Stepwise mutation of a minibinder against an Enterococcus faecalis Ltp family lipoprotein

Target sequence: MEYTNAKIKAEEYINHSSFSKISLYKQLQYEKFSDEAANFAVENISTNWNKQAVNKAKEYMESMDISKEKLKDQLLYEGFTDSEITYALNNI

Starting minibinder, 63 residues: METYWYNFISKYPDGLFVPIVLRRDGELSEAEVAALVPPEATEYVVIVRDENAKPLKVYRAER

Backbone model:
Amino acid sequence: MEYTNAKIKAEEYINHSSFSKISLYKQLQYEKFSDEAANFAVENISTNWNKQAVNKAKEYMESMDISKEKLKDQLLYEGFTDSEITYALNNI
Amino acid sequence: METYWYNFISKYPDGLFVPIVLRRDGELSEAEVAALVPPEATEYVVIVRDENAKPLKVYRAER
Repeated sequence: MEYTNAKIKAEEYINHSSFSKISLYKQLQYEKFSDEAANFAVENISTNWNKQAVNKAKEYMESMDISKEKLKDQLLYEGFTDSEITYALNNI
Repeated sequence: METYWYNFISKYPDGLFVPIVLRRDGELSEAEVAALVPPEATEYVVIVRDENAKPLKVYRAER
């Protein structure tokens, strides 16, 4: 199993966009990594998931006309946790 | 061959945004970018970046 390759791919995605842990896991499944390798990658990648939520929220606010209430619903849809969403809304 | 990253933000009629991230070897034309946006989307933004994540251009449209 290529656990290290899944982590390297996850890092590549994080360097070019912002993801929740769940959405990054789904991206790795799309790349045909096994469930075990994708889980290893997202559990072992060195990233700040709170900061990922902040960056995704800023992306929506800068790119689209979105209310804070809709932004909360959007981040939940994308798989961010309640604590990550609370953090993001307090830091934008 | 150069690598390009495409960050799609597509807005659906119900107000939901659907993010898509694509990597390509070789730059897509504007028409090719538009063709990759889900047909249900009423509005989109696509940010194009190089391999170092440097933003190169932005496509924006409503339809």

The site was largely helical. On one side, binder Trp5 lay against target Glu12, Tyr13 and His16, with binder Val21 nearby on Tyr13 and Phe19. On the other, binder Ile9 and Phe17 shared target Tyr60 and Met64. All structures were predicted, and every outcome was computed from them rather than measured.

The first step, P19L/E51Y/N52L, was computed to be strongly unfavorable. Leu19 reached target Lys56 and Tyr60 as well as Glu78, while Tyr51 kept the backbone hydrogen bond to target His16. These contacts did not explain the decline, and the starting sequence remained the working design.

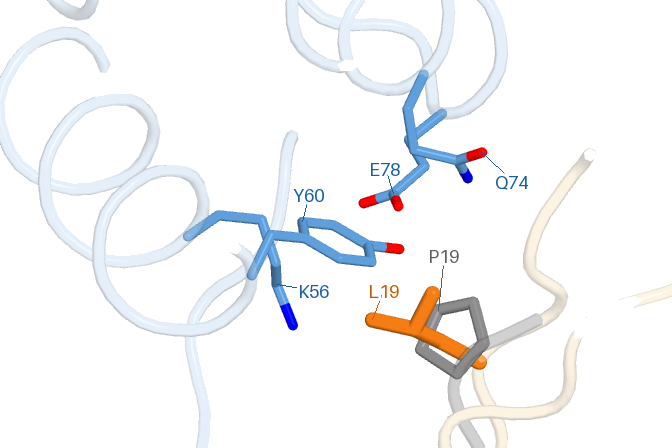
P19L near target Lys56, Tyr60, Gln74 and Glu78, with the old side chain gray, the new one orange and target residues blue. In every panel, a dashed line is a polar contact in that particular model; only those that persist from model to model count as bonds in the text.

With Y12K/L16I/R23E, the modelled interaction got stronger. Binder Arg23 had formed a salt bridge with target Glu12; Glu23 paired with target Lys9 instead, although Glu12 remained close. Ile16 still rested on target Tyr77, and binder position 12 made no lasting contact. All three mutations were carried forward, their contributions unresolved.

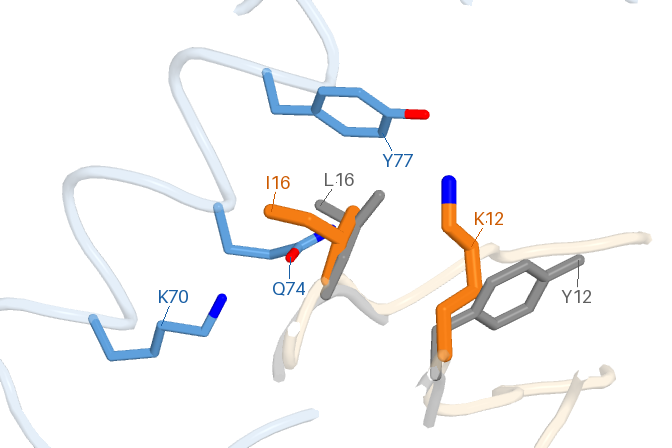
L16I and Y12K with target Lys70, Gln74 and Tyr77.

N7Q/I16L/F17M was inferior by the score and was dropped. Gln7 hydrogen-bonded to target Ser17 and Glu59, replacing a bond to the His16 backbone, and binder Ile9 lost target Glu59. Leu16 added target Gln74, and Met17 kept the phenylalanine's partners. The longer amide may have disturbed neighboring packing.

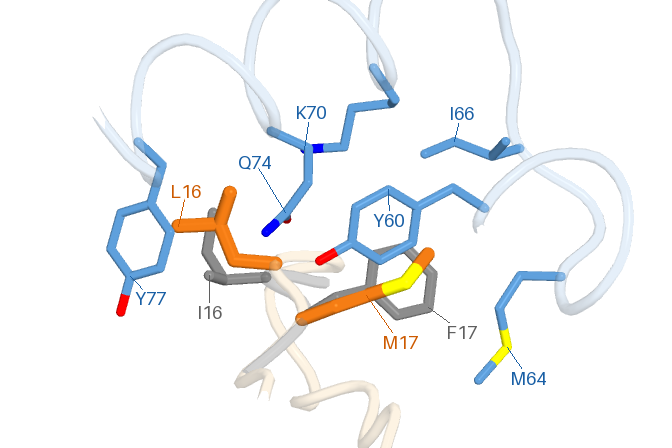
F17M and I16L with target Tyr60, Met64, Ile66, Lys70, Gln74 and Tyr77.

V18E left the score essentially unchanged. Unlike the valine, Glu18 touched and hydrogen-bonded to target Tyr77, but the cost of desolvating a carboxylate may have offset this. Val18 was retained.

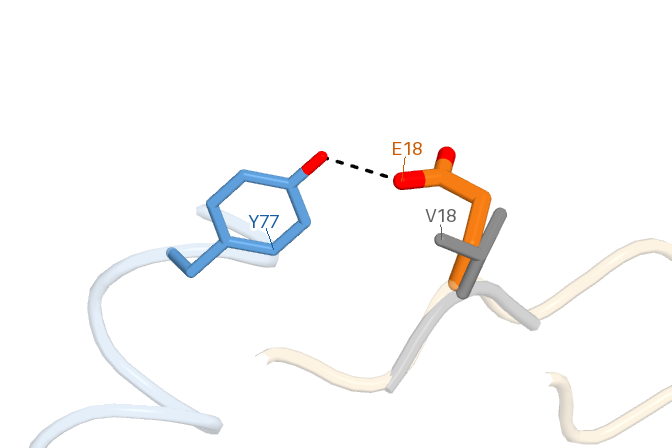
V18E beside target Tyr77.

W5F was expected to hurt. The tryptophan had covered target Glu12, Tyr13 and His16 and hydrogen-bonded to the histidine; phenylalanine, smaller and lacking the indole NH, only packed against His16. New contacts from binder Ile20 and Leu22 to target Tyr30 evidently did not compensate, so Trp5 stayed.

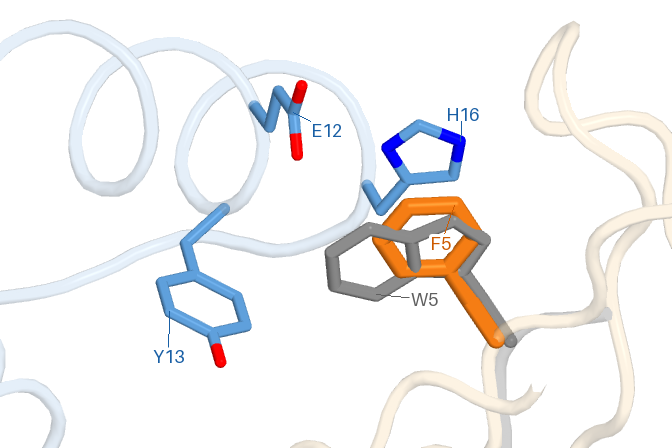
W5F with target Glu12, Tyr13 and His16.

I20A made the design more likely to bind, by the model, and was adopted. Neither side chain touched the target consistently, so any benefit was probably indirect, perhaps through how the second strand sat.

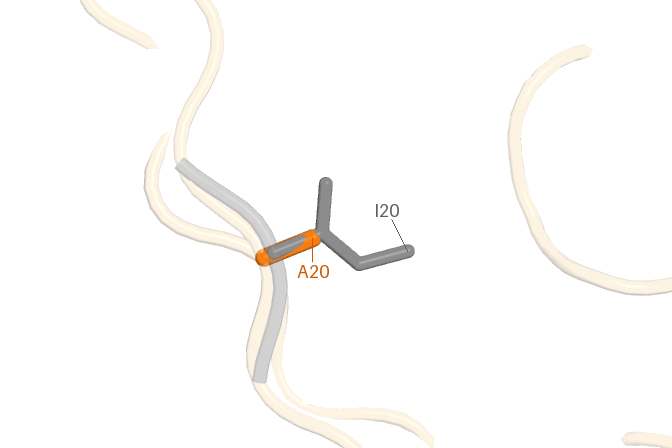
I20A, with no target residue close enough to draw.

N52D was computed to be about neutral and was not kept at this step. Both residues merely grazed target His16 from a binder loop, which presumably left the added charge little to act on.

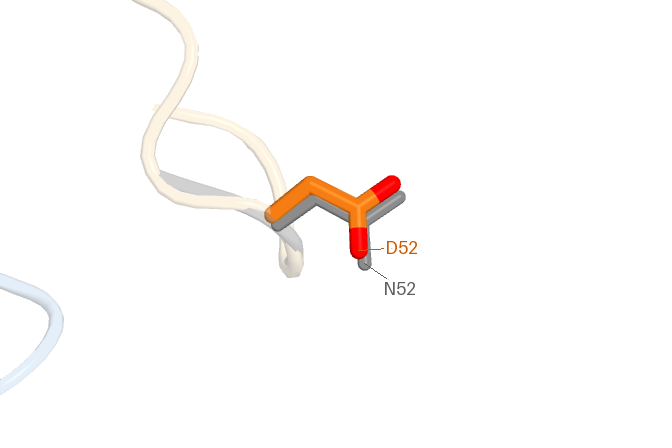
N52D, with no target residue near enough to be shown.

K11E weakened the modelled interaction and was discarded. Neither residue had a persistent partner on the target. Longer-range repulsion from this acidic target was a possible cause, but no contact established it.

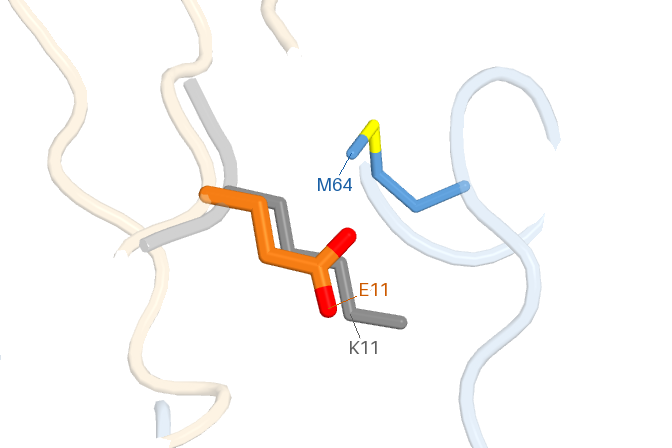
K11E near target Met64.

K11E/D25E/L56V was far inferior by the score. The binder shifted its pose and Glu11 met target Met64, while binder positions 25 and 56 stayed out of contact. K11E alone had cost less, suggesting that the other mutations aggravated it. None was kept.

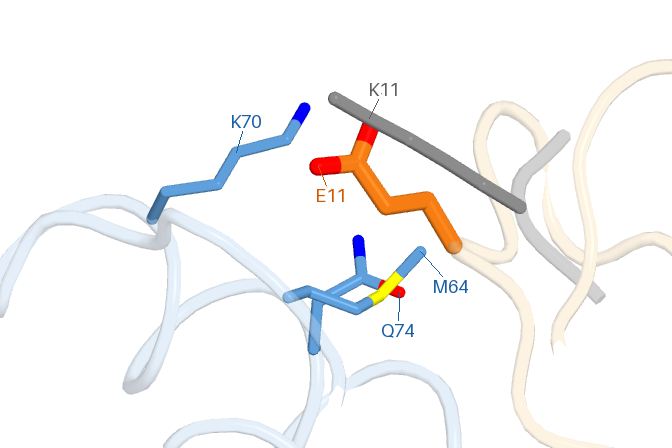
K11E with target Met64, Lys70 and Gln74, the old binder superposed on the new pose.

F17L/I47T/N52D was computed to be favorable and became the working design. Leu17 gave up target Ile66 but kept Tyr60, Met64 and Gln74, including the backbone hydrogen bond to Gln74. Thr47 lost a marginal contact with target Ser63, and Asp52 brushed Asn15 and His16. Binder Asn7, Lys11 and Ala53 gained contacts with target Ser17, Met64 and Asn15, respectively. Since N52D alone had been neutral, the gain probably involved one or both of the other mutations.

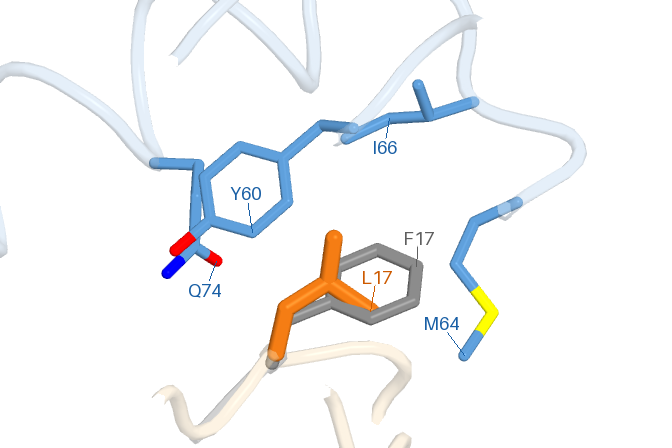
F17L with target Tyr60, Met64, Ile66 and Gln74.

After N7R/L17E/E51W, the design was much less likely to bind, by the model, and the set was rejected. No reliable pose emerged, so new contacts could not be read. Plausibly, glutamate suited the nonpolar Tyr60 and Met64 patch of the target poorly, or arginine could not reproduce binder Asn7's hydrogen bonds to target Ser17 and Glu59.

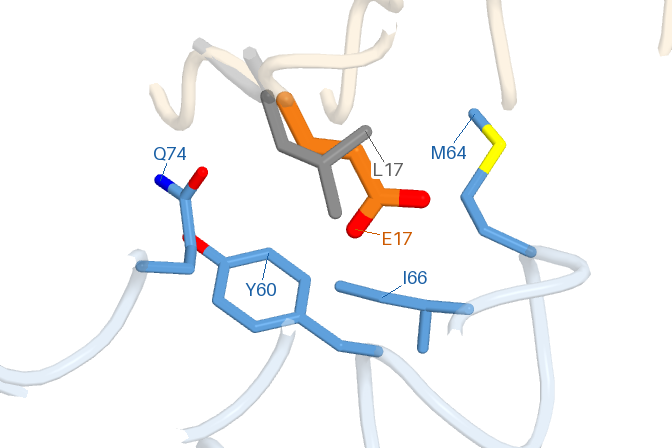
L17E with target Tyr60, Met64, Ile66 and Gln74, the variant superposed on the earlier pose.

W5Q/E43Y/R49Q was expected to hurt considerably and was not adopted. Gln5 touched target Tyr13 and His16 but lost Glu12 and the hydrogen bond, echoing W5F. Tyr43 kept target Met64. Gln49 bonded to the target His16 backbone, while binder Glu51 lost its own bond to that residue. Removing the indole was a likely contributor.

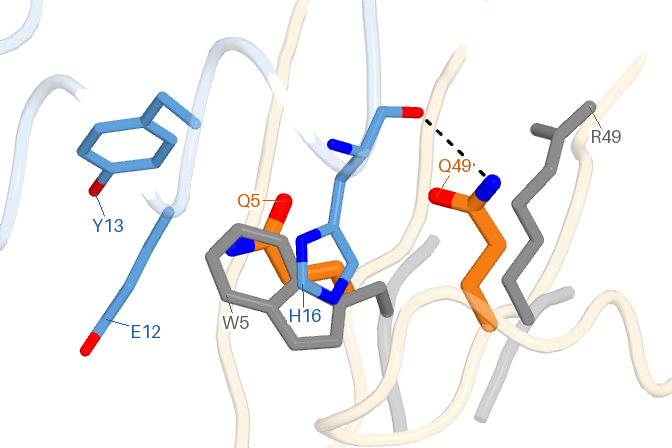
W5Q and R49Q with target Glu12, Tyr13 and His16.

I9R/P19R/A53Y was computed to be highly unfavorable, and the working design stood. The complex could not be placed with confidence. Binder Ile9 had rested on target Glu59, Tyr60 and Met64, Pro19 on Glu78, and Ala53 on Asn15 and His16. The larger replacements may have crowded these surfaces, despite the acidic partners available to arginine.

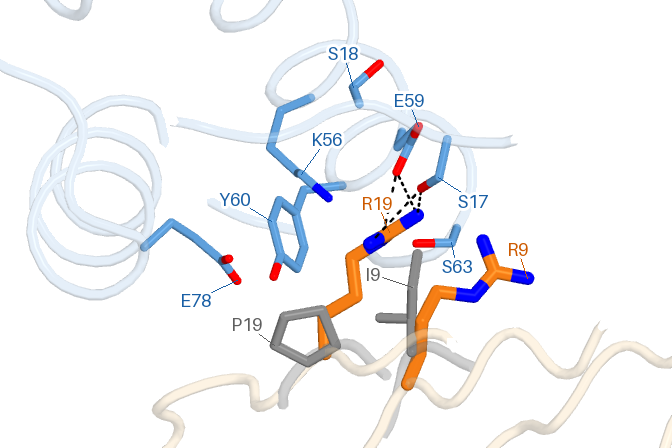
P19R and I9R with target Ser17, Ser18, Lys56, Glu59, Tyr60, Ser63 and Glu78.

The modelled interaction got weaker with G15D/D50H/E51S, which was set aside. Asp15 gained a salt bridge to target Lys70. Ser51 kept its backbone hydrogen bond to target His16, but His50 lost the one Asp50 had made. Binder Ala53 left target Asn15 and His16, and Asn7 released Ser17. Loosening around His16 apparently outweighed the new ion pair.

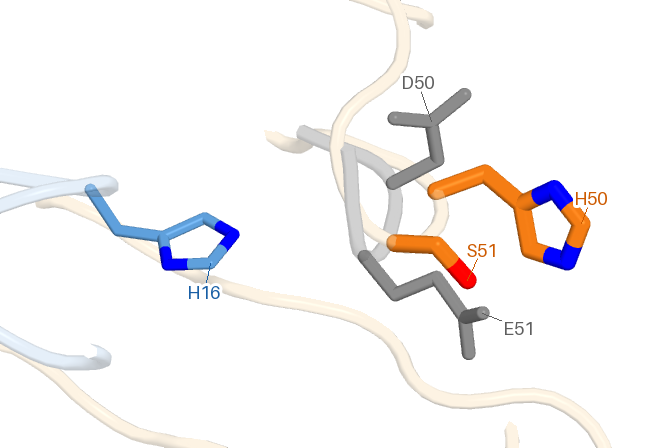
E51S and D50H beside target His16.

W5Y/I9H/R60L was markedly inferior by the score and was abandoned. Tyr5 lost target Glu12 and the His16 hydrogen bond, His9 retained only target Tyr60, and Leu60 could not replace the arginine's bond to the target Ser63 backbone. Binder Glu43 and Ala53 also lost target Met64 and Asn15, respectively. A new backbone bond from binder Val21 to target Gln27 seemed insufficient against losses on both sides.

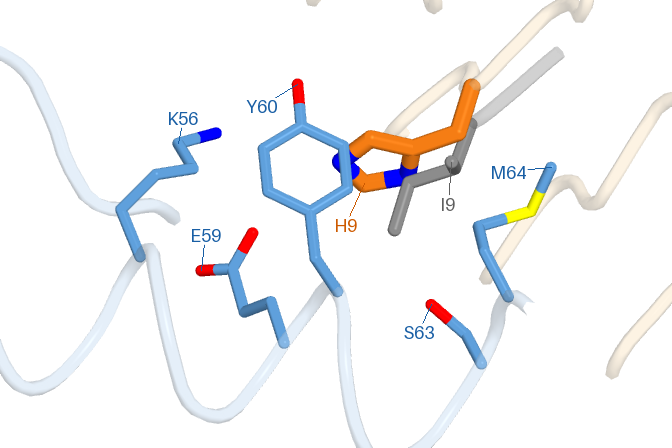
I9H with target Lys56, Glu59, Tyr60, Ser63 and Met64.

I16F/L17V/D52S was less likely to bind, by the model, and was not carried forward. Phe16 spread over target Asp73, Gln74 and Tyr77, and Ser52 remained peripheral. Val17 kept target Tyr60 and the backbone bond to Gln74 but no longer packed against Met64 or Gln74, suggesting that valine was too short.

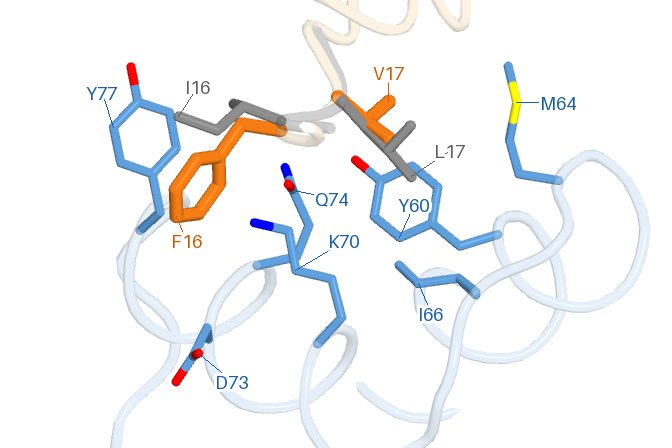
L17V and I16F with target Tyr60, Met64, Ile66, Lys70, Asp73, Gln74 and Tyr77.

The best design overall carried Y12K/L16I/F17L/I20A/R23E/I47T/N52D. It was computed to be far superior to the start, with a confidently predicted interface.

Final sequence: METYWYNFISKKPDGILVPAVLERDGELSEAEVAALVPPEATEYVVTVRDEDAKPLKVYRAER

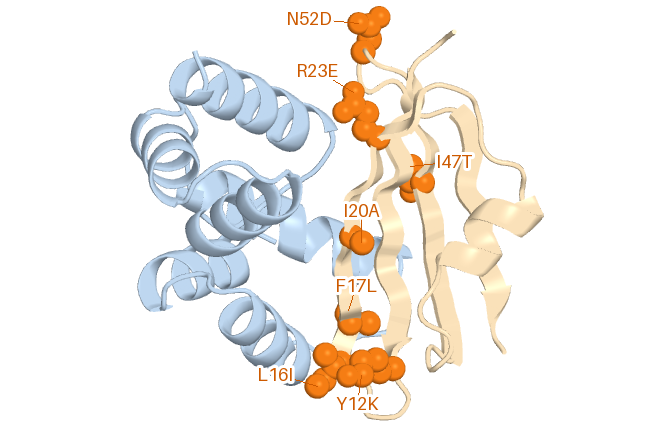
The final complex, with the target pale blue, the binder pale orange and side chains differing from the start as orange spheres.

The predictions favored a binder that held two patches of this target. At Glu12, Tyr13 and His16, they favored tryptophan at binder position 5, offering a broad ring and a hydrogen-bond donor; every design replacing it fared worse, although only phenylalanine was tested alone. At target Tyr60 and Met64, they favored nonpolar side chains long enough to reach both, with isoleucine at binder position 9 and leucine at 17. Around these, the best design placed binder Asn7 at target Ser17 and Glu59, Ile16 at Tyr77, Pro19 at Glu78, Val21 at Tyr13 and Phe19, Glu23 at Lys9 and Arg60 at Ser63, while the backbone of binder residues 50 and 51 held target His16. Alanine was preferred to isoleucine at binder position 20, and lysine to glutamate at 11. On the weaker evidence of combined mutations, the predictions argued against polar or charged residues at binder positions 9 and 17, shortening 17 to valine, enlarging 19, and trading contacts around target His16 for new ones at the periphery.